Substitutions in an antibody Fv against a TusA family sulfurtransferase

The target is a sulfurtransferase TusA family protein.

Target sequence: MGEIRVDVRGETCPVPLVEMRKAVKKASPGDIIEIVGTHPASKKEIPMAAHALAIKIISDEQIGDEWKIILQR

Starting Fv, numbered sequentially along each chain: VH: QVQLQQSGPRLVRPSQTLSLTCAISGDSVGAKGAAWSWIRQSPSRGLEWLGRTLILSFVWNDYAVSVKSRITVNPDTSRNQFTLQLNSVTPEDTALYYCARHVPTSGNTVMAYWGQGTLVTVSS VL: QSALTQPASVSGSPGQSITISCTGTSSDIGGYDSVSWYQQHPDKAPKVLLYDVSKRPSGVSSRFSGSKSGNTASLTISGLQAEDQADYHCSSETDSAEYVFGGGTKLTVL

The predicted pose of the binder on its target:
């Protein structure tokens, strides 16, 4: 089981979703994808993308001005 | 309730482009997080998923490897529809074509709403 | 060829139970809990019977149940009725973010 970390703090649309897509394409089944960011719209859209792509959401947290979303392929 | 209404030509010549339209009512094709697919059905291959358009802050498309070099799926928010274009068709592309909308589930998705189907024949 | 293997046909009598299998690999059924089953009557679009392996949409009879073990998913129809005569298709997500279907099973109710 591999782990991919995506840091998009300070980025705005569409960068966080573009980077999520790259990570999803690169990940093997069972890999963990950790995404950290600050853009509120992207925190909303990443779960929508995960649901539409049948990617499991492990956690979805807001930590101050940052958020962290853990996905599993 | 979401409804999908298909249209397009029923006969296409080999080497031409097959173009089909799926008109949406009861929802917006452009709703954020919405996913829309094309599927086809033939006696020899059964049901075959072709591609999906996922609507986010940008359009995220994925295509089946078997048709990836020839397929385009496009949403059109102004007409509330999405389209299939399949280039360079052969008689093996003869099939009943469906459009469908995905519905999210608990960490997955299912194609819960289907169009009525359009039989496309590829023949000289 | 279909990515998932189903029997071509199954038959049963009214009131009996039957099971339709759907076998794939660790790259689809074995790796994901996204198995769906679709019922298709002649000249109709497929209709969702089950999703997420075993869950029923509202309005689908509890006579339809699903399970999986390893790389094989199963649809069980209990209390067979004439209206159950149809084609049944399984599907799964894959490691490449595609969807794959079985070849379909024709159920005949005798």
């Amino acid at each position: 089981m591999g782990e991919i970390r995506v840091d998009v703090r300070g980025e705005t649309c569409p960068v966080p979703l573009v980077e999520m897509r790259k990570a999803v394409k690169k990940a093997s089944p069972g890999d963990i994808i950790e995404i950290v960011g600050t853009h509120p719209a992207s925190k909303k859209e990443i779960p929508m993308a995960a649901h539409a792509l049948a990617i499991k959401i492990i956690s979805d947290e807001q930590i101050g001005d940052e958020w962290k979303i853990i996905l599993q392929r | 309730q979401v409804q999908l209404q298909q249209s397009g030509p029923r006969l296409v010549r080999p080497s031409q482009t097959l173009s089909l339209t799926c008109a949406i009512s009861g929802d917006s094709v452009g709703a954020k997080g919405a996913a829309w697919s094309w599927i086809r059905q033939s006696p020899s291959r059964g049901l075959e998923w072709l591609g999906r358009t996922l609507i986010l802050s940008f359009v995220w498309n994925d295509y089946a490897v078997s048709v990836k070099s020839r397929i385009t799926v496009n949403p059109d928010t102004s007409r509330n529809q999405f389209t299939l274009q399949l280039n360079s068709v052969t008689p093996e592309d003869t099939a009943l074509y469906y459009c469908a909308r995905h519905v999210p589930t608990s960490g997955n998705t299912v194609m819960a709403y289907w169009g009525q189907g359009t039989l496309v024949t590829v023949s000289s | 060829q279909s990515a998932l293997t189903q029997p071509a046909s199954v038959s049963g009598s009214p009131g009996q139970s039957i099971t339709i299998s759907c076998t794939g690999t660790s790259s689809d059924i074995g790796g994901y809990d996204s198995v769906s089953w679709y019922q298709q009557h002649p000249d109709k679009a497929p209709k969702v019977l089950l999703y997420d392996v075993s869950k029923r949409p509202s309005g689908v009879s509890s006579r339809f149940s699903g399970s999986k073990s390893g790389n094989t998913a199963s649809l069980t129809i209990s209390g067979l009725q004439a209206e159950d005569q149809a084609d049944y298709h399984c599907s799964s997500e894959t490691d490449s973010a595609e969807y794959v279907f079985g070849g379909g099973t024709k159920l005949t109710v005798l």

The structures and the changes in binding described here all come from computation, and none has been measured.

1. Predicted affinity after heavy G107M and light T94D stands below that of the starting design, our initial template. Both positions lie at the edge of the interface: heavy G107 in CDR-H3 grazes target H51, A54, I55 and K56, and light T94 in CDR-L3 just reaches target R73. One might expect an aspartate to pair with that arginine, but the variant cannot be placed reliably on the target, so its contacts offer no explanation. Neither substitution is kept.

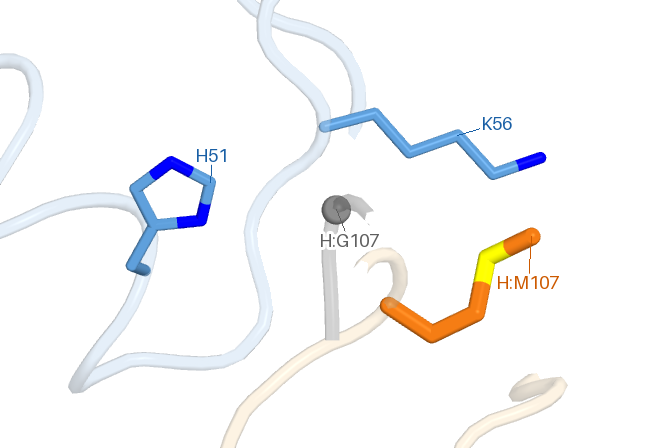
Heavy G107M beside target H51 and K56, with the old side chain in gray, the new one in orange and the target's residues in blue. Here and below, any dashes link polar atoms that lie close in one sampled model; the discussion ignores those that don't recur across predictions.

2. With heavy L54G and heavy P104I, the complex is predicted to form less readily. In the template, heavy L54 in CDR-H2 rests on the helical target residues A49 and A52, while heavy P104 in CDR-H3 lies against target H51. The variant has no dependable binding geometry. Glycine may leave the alanines uncovered, or losing the proline may loosen CDR-H3, and the step cannot separate these possibilities. The template stays.

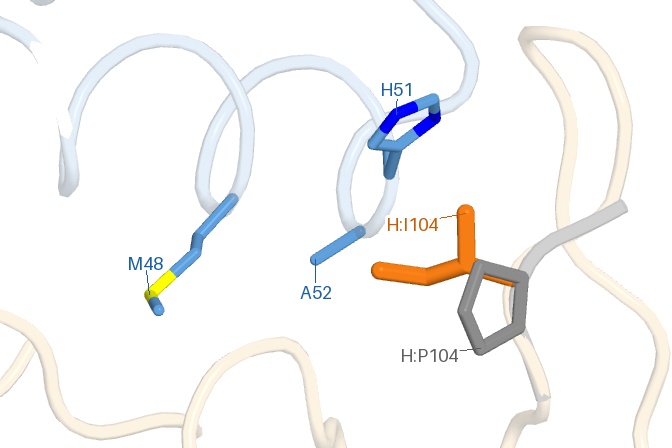
Heavy P104I, superimposed on the template's pose, with target M48, H51 and A52.

3. The variant carrying heavy G33S and heavy R52N is modelled as binding more weakly than the template. Heavy G33 in CDR-H1 makes only glancing contact with target M48 and A52, as heavy R52 in CDR-H2 does with target A52 and L53. Such faint contacts do not account for the loss, and the variant's position on the target is uncertain. Both substitutions are dropped.

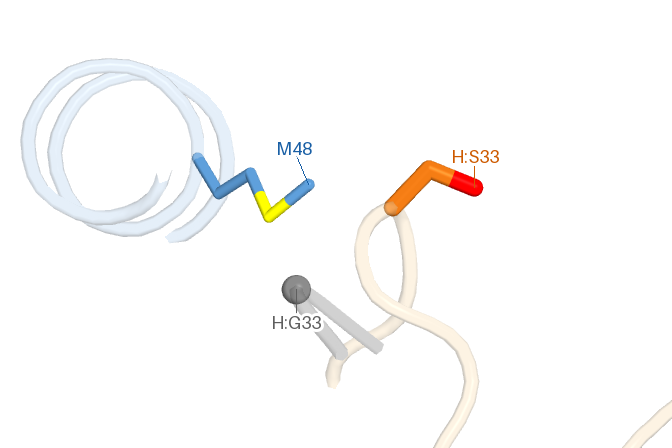
Heavy G33S, overlaid on the template's pose, with target M48.

4. Relative to the template, heavy G33T and heavy N108R make the computed interaction weaker. Threonine puts a branched side chain where the glycine skirts target M48 and A52, and arginine replaces a compact CDR-H3 asparagine that sits against target A54. Either could crowd its surroundings, though there is no trustworthy model of the complex in which to check. The template is unchanged.

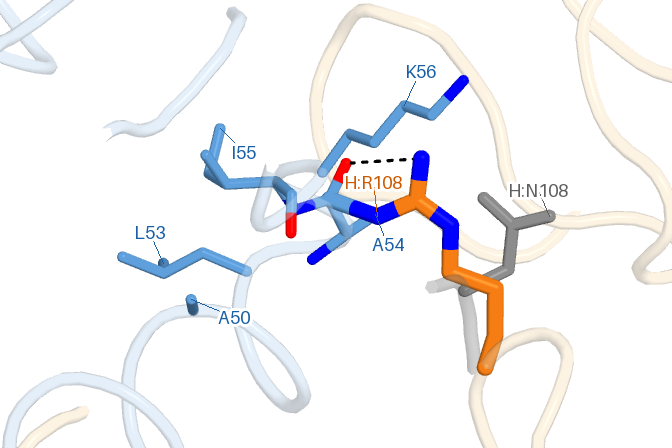
Heavy N108R with target A50, L53, A54, I55 and K56.

5. Introducing heavy T109D and light Y99L decreases the predicted affinity. Heavy T109 in CDR-H3 brushes target H51, A52 and A54, and light Y99 in CDR-L3 comes just within reach of that same A52. A carboxylate may be poorly accommodated near these alanines, and leucine lacks the length and hydroxyl of tyrosine. This is only chemical inference, since the variant settles into no convincing orientation. We stay with the starting design.

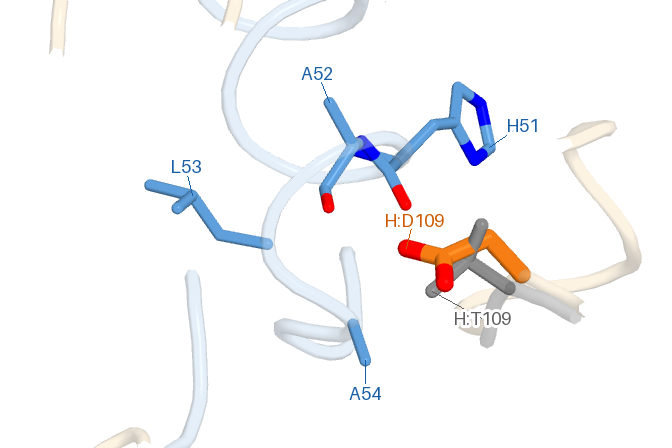
Heavy T109D, placed in the template's pose, with target H51, A52, L53 and A54.

6. If the binder takes on heavy K32L and light A97L, its engagement with the target is expected to be greatly enhanced. Heavy K32 in CDR-H1 leans on target M48; the leucine keeps that contact and also lies against target E45. In CDR-L3, light A97 scarcely reaches target R73, whereas leucine is long enough to pack against it. Elsewhere, heavy S57 picks up target P14, heavy F58 meets target R21 and light Y32 meets target A54, while heavy P104 leaves target H51. The leucines probably provide better nonpolar cover for the methionine and the aliphatic stems of the charged target residues, although their shares of the gain cannot be separated. This variant becomes the template.

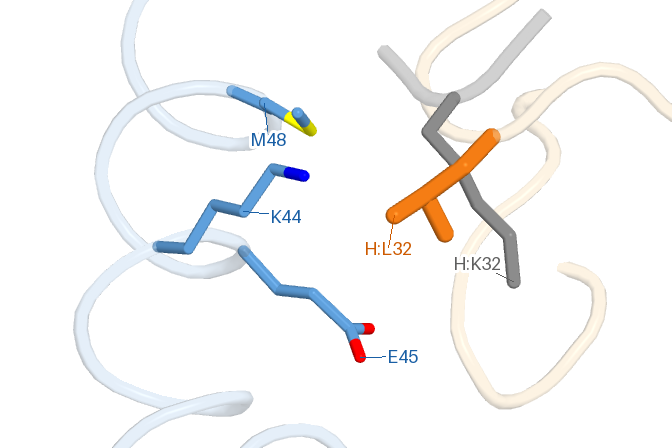
Heavy K32L with target K44, E45 and M48.

7. Computed affinity after heavy G107S and light E93Y stands above that of the template. The serine remains peripheral, grazing target H51 and A54. Light E93 both touches target A54 and hydrogen-bonds to its backbone; the tyrosine gives up that bond but spreads across target L53 and A54. Heavy R52 now packs against target A52 and bonds to its backbone, and heavy W60 gains target L17. Taking a charge away from a nonpolar patch is a plausible benefit, but the serine and the neighbouring adjustments may contribute too. Both substitutions pass into the template.

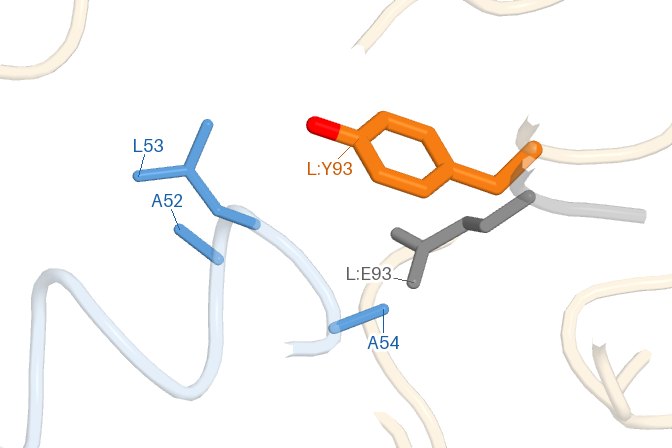
Light E93Y with target A52, L53 and A54.

8. With heavy S57F, heavy W60E and light Y93F, the modelled complex forms far less readily. Heavy S57 in CDR-H2 fits against target C13 and P14 and hydrogen-bonds to target E45 through both backbone and side chain. Phenylalanine keeps the backbone bond but has no hydroxyl, and its packing shifts to target A41 and E45. Heavy W60 spans target L17, M20, R21, A49 and L53, whereas glutamate retains only the L17 contact and forms a salt bridge with R21. Light F93 covers the same residues as the tyrosine, so the heavy substitutions are the likelier cause: an ion pair seems poor compensation for so much hydrophobic surface. None is kept.

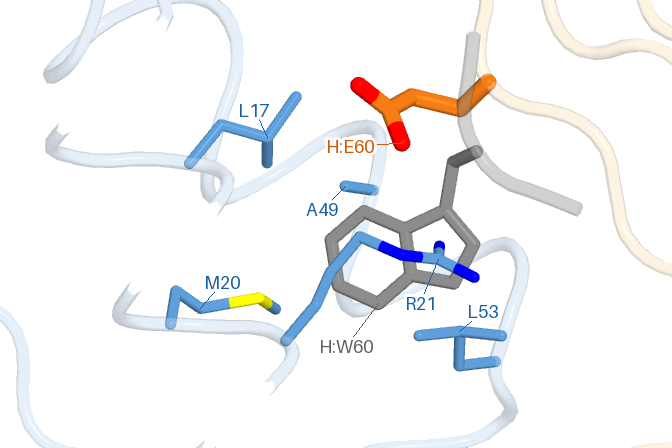
Heavy W60E with target L17, M20, R21, A49 and L53.

9. The variant with heavy L54A and light Y99L is predicted to bind much more weakly than the template. Alanine no longer holds the contacts that heavy L54 makes with target A49 and A52, and light L99 loses the tyrosine's faint touch on target A52. The hydrogen bond from heavy N108 to the backbone of target H51 also goes. Because the target alanines project so little, the binder presumably has to supply the reach. That reading agrees with steps 2 and 5, though neither position is ever changed alone. The template stands.

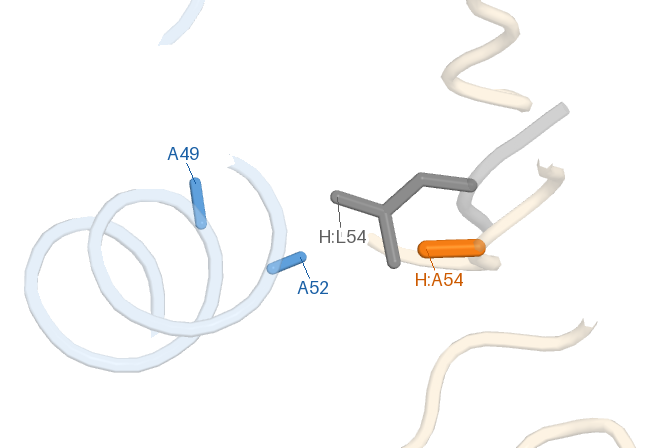
Heavy L54A with target A49 and A52.

10. Relative to the template, heavy S57F and light Y99F make the predicted interaction much weaker. Heavy F57 lies against target C13, A41 and E45 and keeps the backbone bond to E45, but the serine's side-chain bond and its contact with target P14 are gone. Light F99 has no persistent contact with the target. Nearby, heavy N108 loses its bonds to the backbone of target H51 and A52, and heavy R52 its packing on target A52. Each substitution removes a hydroxyl, and the loss is large even with heavy W60 intact, which suggests that at least one of these polar side chains matters. Both are left as they were.

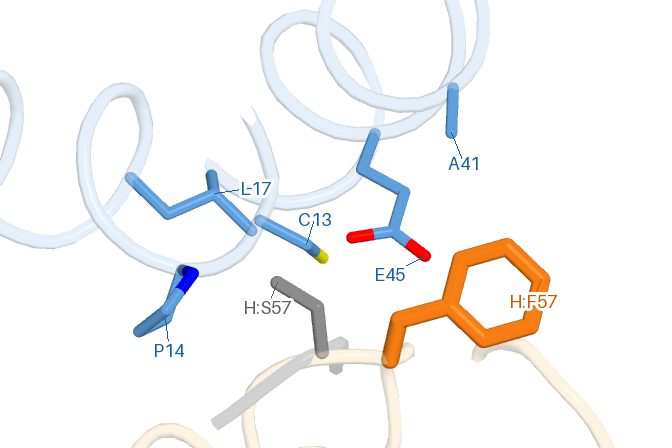
Heavy S57F with target C13, P14, L17, A41 and E45.

11. Introducing heavy G33V and heavy R52I sharply decreases the computed affinity. Valine makes fuller contact with target M48 than glycine does, but isoleucine reproduces neither the arginine's packing on target A52 nor its hydrogen bond to that residue's backbone. Heavy L56 also comes away from target M48 and A49, and light L97 from target L53. The missing hydrogen-bond donor is one likely cost, and the valine may gain its contact at the expense of heavy L56. The variant is set aside.

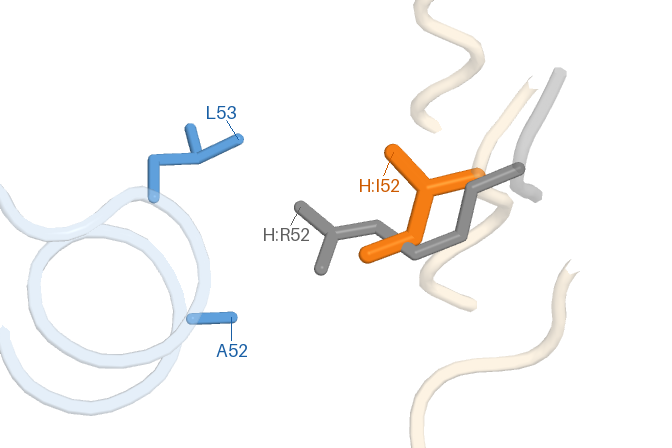
Heavy R52I with target A52 and L53.

12. If the binder takes on heavy S57R and light L97K, its engagement is expected to be severely impaired. Heavy R57 forms a salt bridge with target E45 and keeps the backbone bond, but loses target P14. Its neighbours suffer too, with heavy F58 leaving target R21 and heavy W60 leaving target L17. Light K97 still touches target L53, but sets a positive charge beside target R73, where the leucine had packed. Repulsion there and excess bulk in CDR-H2 could each outweigh the new salt bridge. The template is retained.

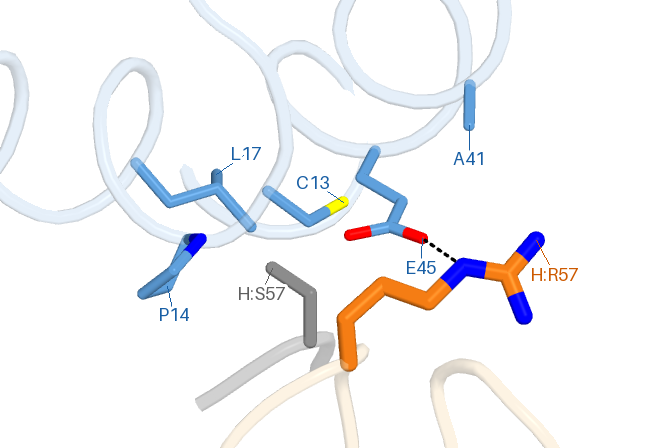
Heavy S57R with target C13, P14, L17, A41 and E45.

13. Predicted affinity after heavy G33I, heavy S107T and light L97I stands far below that of the template. Heavy I33 presses on target M48 while heavy L56 loses it, the same exchange seen with valine in step 11, and heavy R52 no longer packs against target A52. Heavy T107 stays as marginal as the serine, near target H51 and A54. Light I97 holds target R73 but lets go of target L53. The recurring losses when heavy G33 is replaced point toward that position, although this step does not isolate it. Nothing is carried forward.

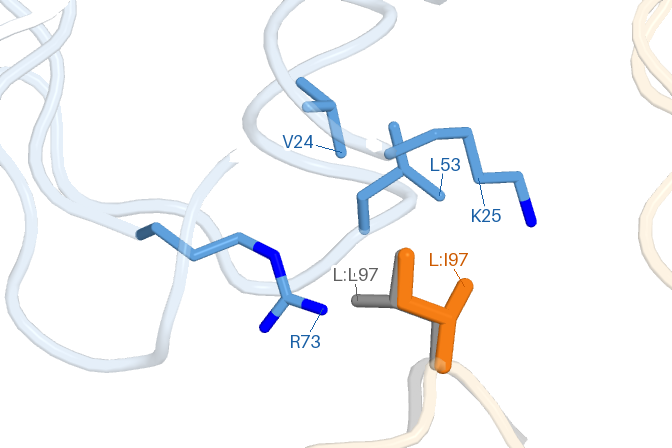
Light L97I with target V24, K25, L53 and R73.

14. The variant combining heavy F58I, light Y93S and light L97I is modelled as binding more tightly than the template. In CDR-H2, heavy I58 keeps the phenylalanine's contacts with target L17, V18 and R21 and gives up target P14. Light S93 only grazes target A54, where the tyrosine covered L53 and A54, and light I97 this time holds both target L53 and R73. Around them, heavy W60 gains target V24, heavy T109 settles on target A52, and light Y99 bonds to the backbone of that alanine. Heavy R52 loses its packing there, and heavy D62 its salt bridges to target R21 and K25. Trimming the aromatic rings may let neighbouring residues seat more closely, but no single substitution can take the credit. All three enter the template.

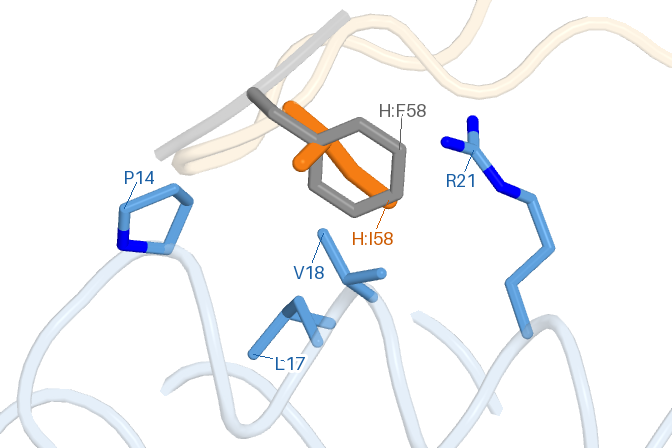
Heavy F58I with target P14, L17, V18 and R21.

15. With heavy G33E and heavy N108L, the complex is predicted to form less readily. Locally, both gain contact. The glutamate lies against target M48, and the leucine, replacing an asparagine that now only skims target H51 and A54, packs against target H51 and A52 with a backbone-to-backbone bond to H51. However, heavy L32 loses target E45, and heavy L54 and heavy T109 both lose target A52. The new side chains appear to displace contacts that were worth more, and neither is kept.

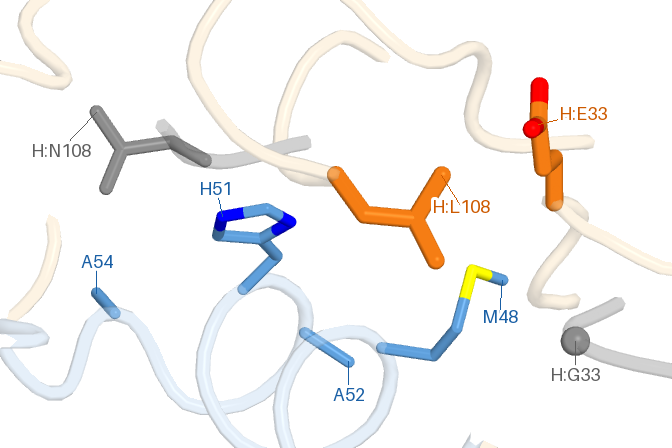
Heavy N108L and heavy G33E with target M48, H51, A52 and A54.

The best design of the series is the template from step 14, which is predicted to bind far better than the start. It differs from the start by heavy K32L, F58I and G107S, and light E93S and A97I.

Its sequence: VH: QVQLQQSGPRLVRPSQTLSLTCAISGDSVGALGAAWSWIRQSPSRGLEWLGRTLILSIVWNDYAVSVKSRITVNPDTSRNQFTLQLNSVTPEDTALYYCARHVPTSSNTVMAYWGQGTLVTVSS VL: QSALTQPASVSGSPGQSITISCTGTSSDIGGYDSVSWYQQHPDKAPKVLLYDVSKRPSGVSSRFSGSKSGNTASLTISGLQAEDQADYHCSSSTDSIEYVFGGGTKLTVL

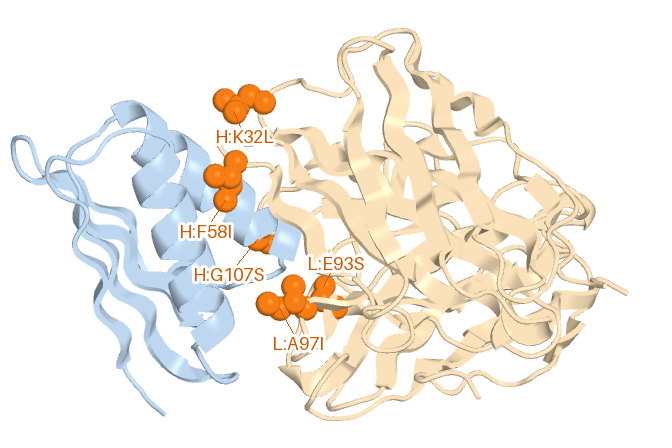
The whole final complex, with the target in pale blue, the binder in pale orange and the side chains that differ from the start as orange spheres.

The predictions favor a mainly hydrophobic cover over the target's helical surface, with CDR-H2 carrying much of the interface. They favor a large aromatic at heavy 60, where tryptophan spans target L17, M20, R21, V24, A49 and L53. Around it, leucines at heavy 32, 54 and 56 cover target E45, M48, A49 and A52, and an isoleucine at heavy 58 suffices for target L17, V18 and R21. At light 97, leucine or isoleucine suits target L53 and R73, next to light D95, which contacts target P29 and R73. Light 93 does not appear to need a ring.

The favored polar contacts are closely fitted hydrogen bonds: a small serine at heavy 57 for target E45, and heavy R52 and light Y99 for the backbone of target A52. Salt bridges seem less valuable, since they appear in losing variants and disappear in a winning one. Heavy 33 is best left as glycine, as every variant with a side chain there fares worse. The predictions also argue against shortening heavy L54, enlarging heavy S57, replacing heavy N108 with arginine or leucine, putting a charge at heavy 60, or setting a positive charge beside target R73. Since every step changes several residues at once, these preferences are inferred from the series as a whole.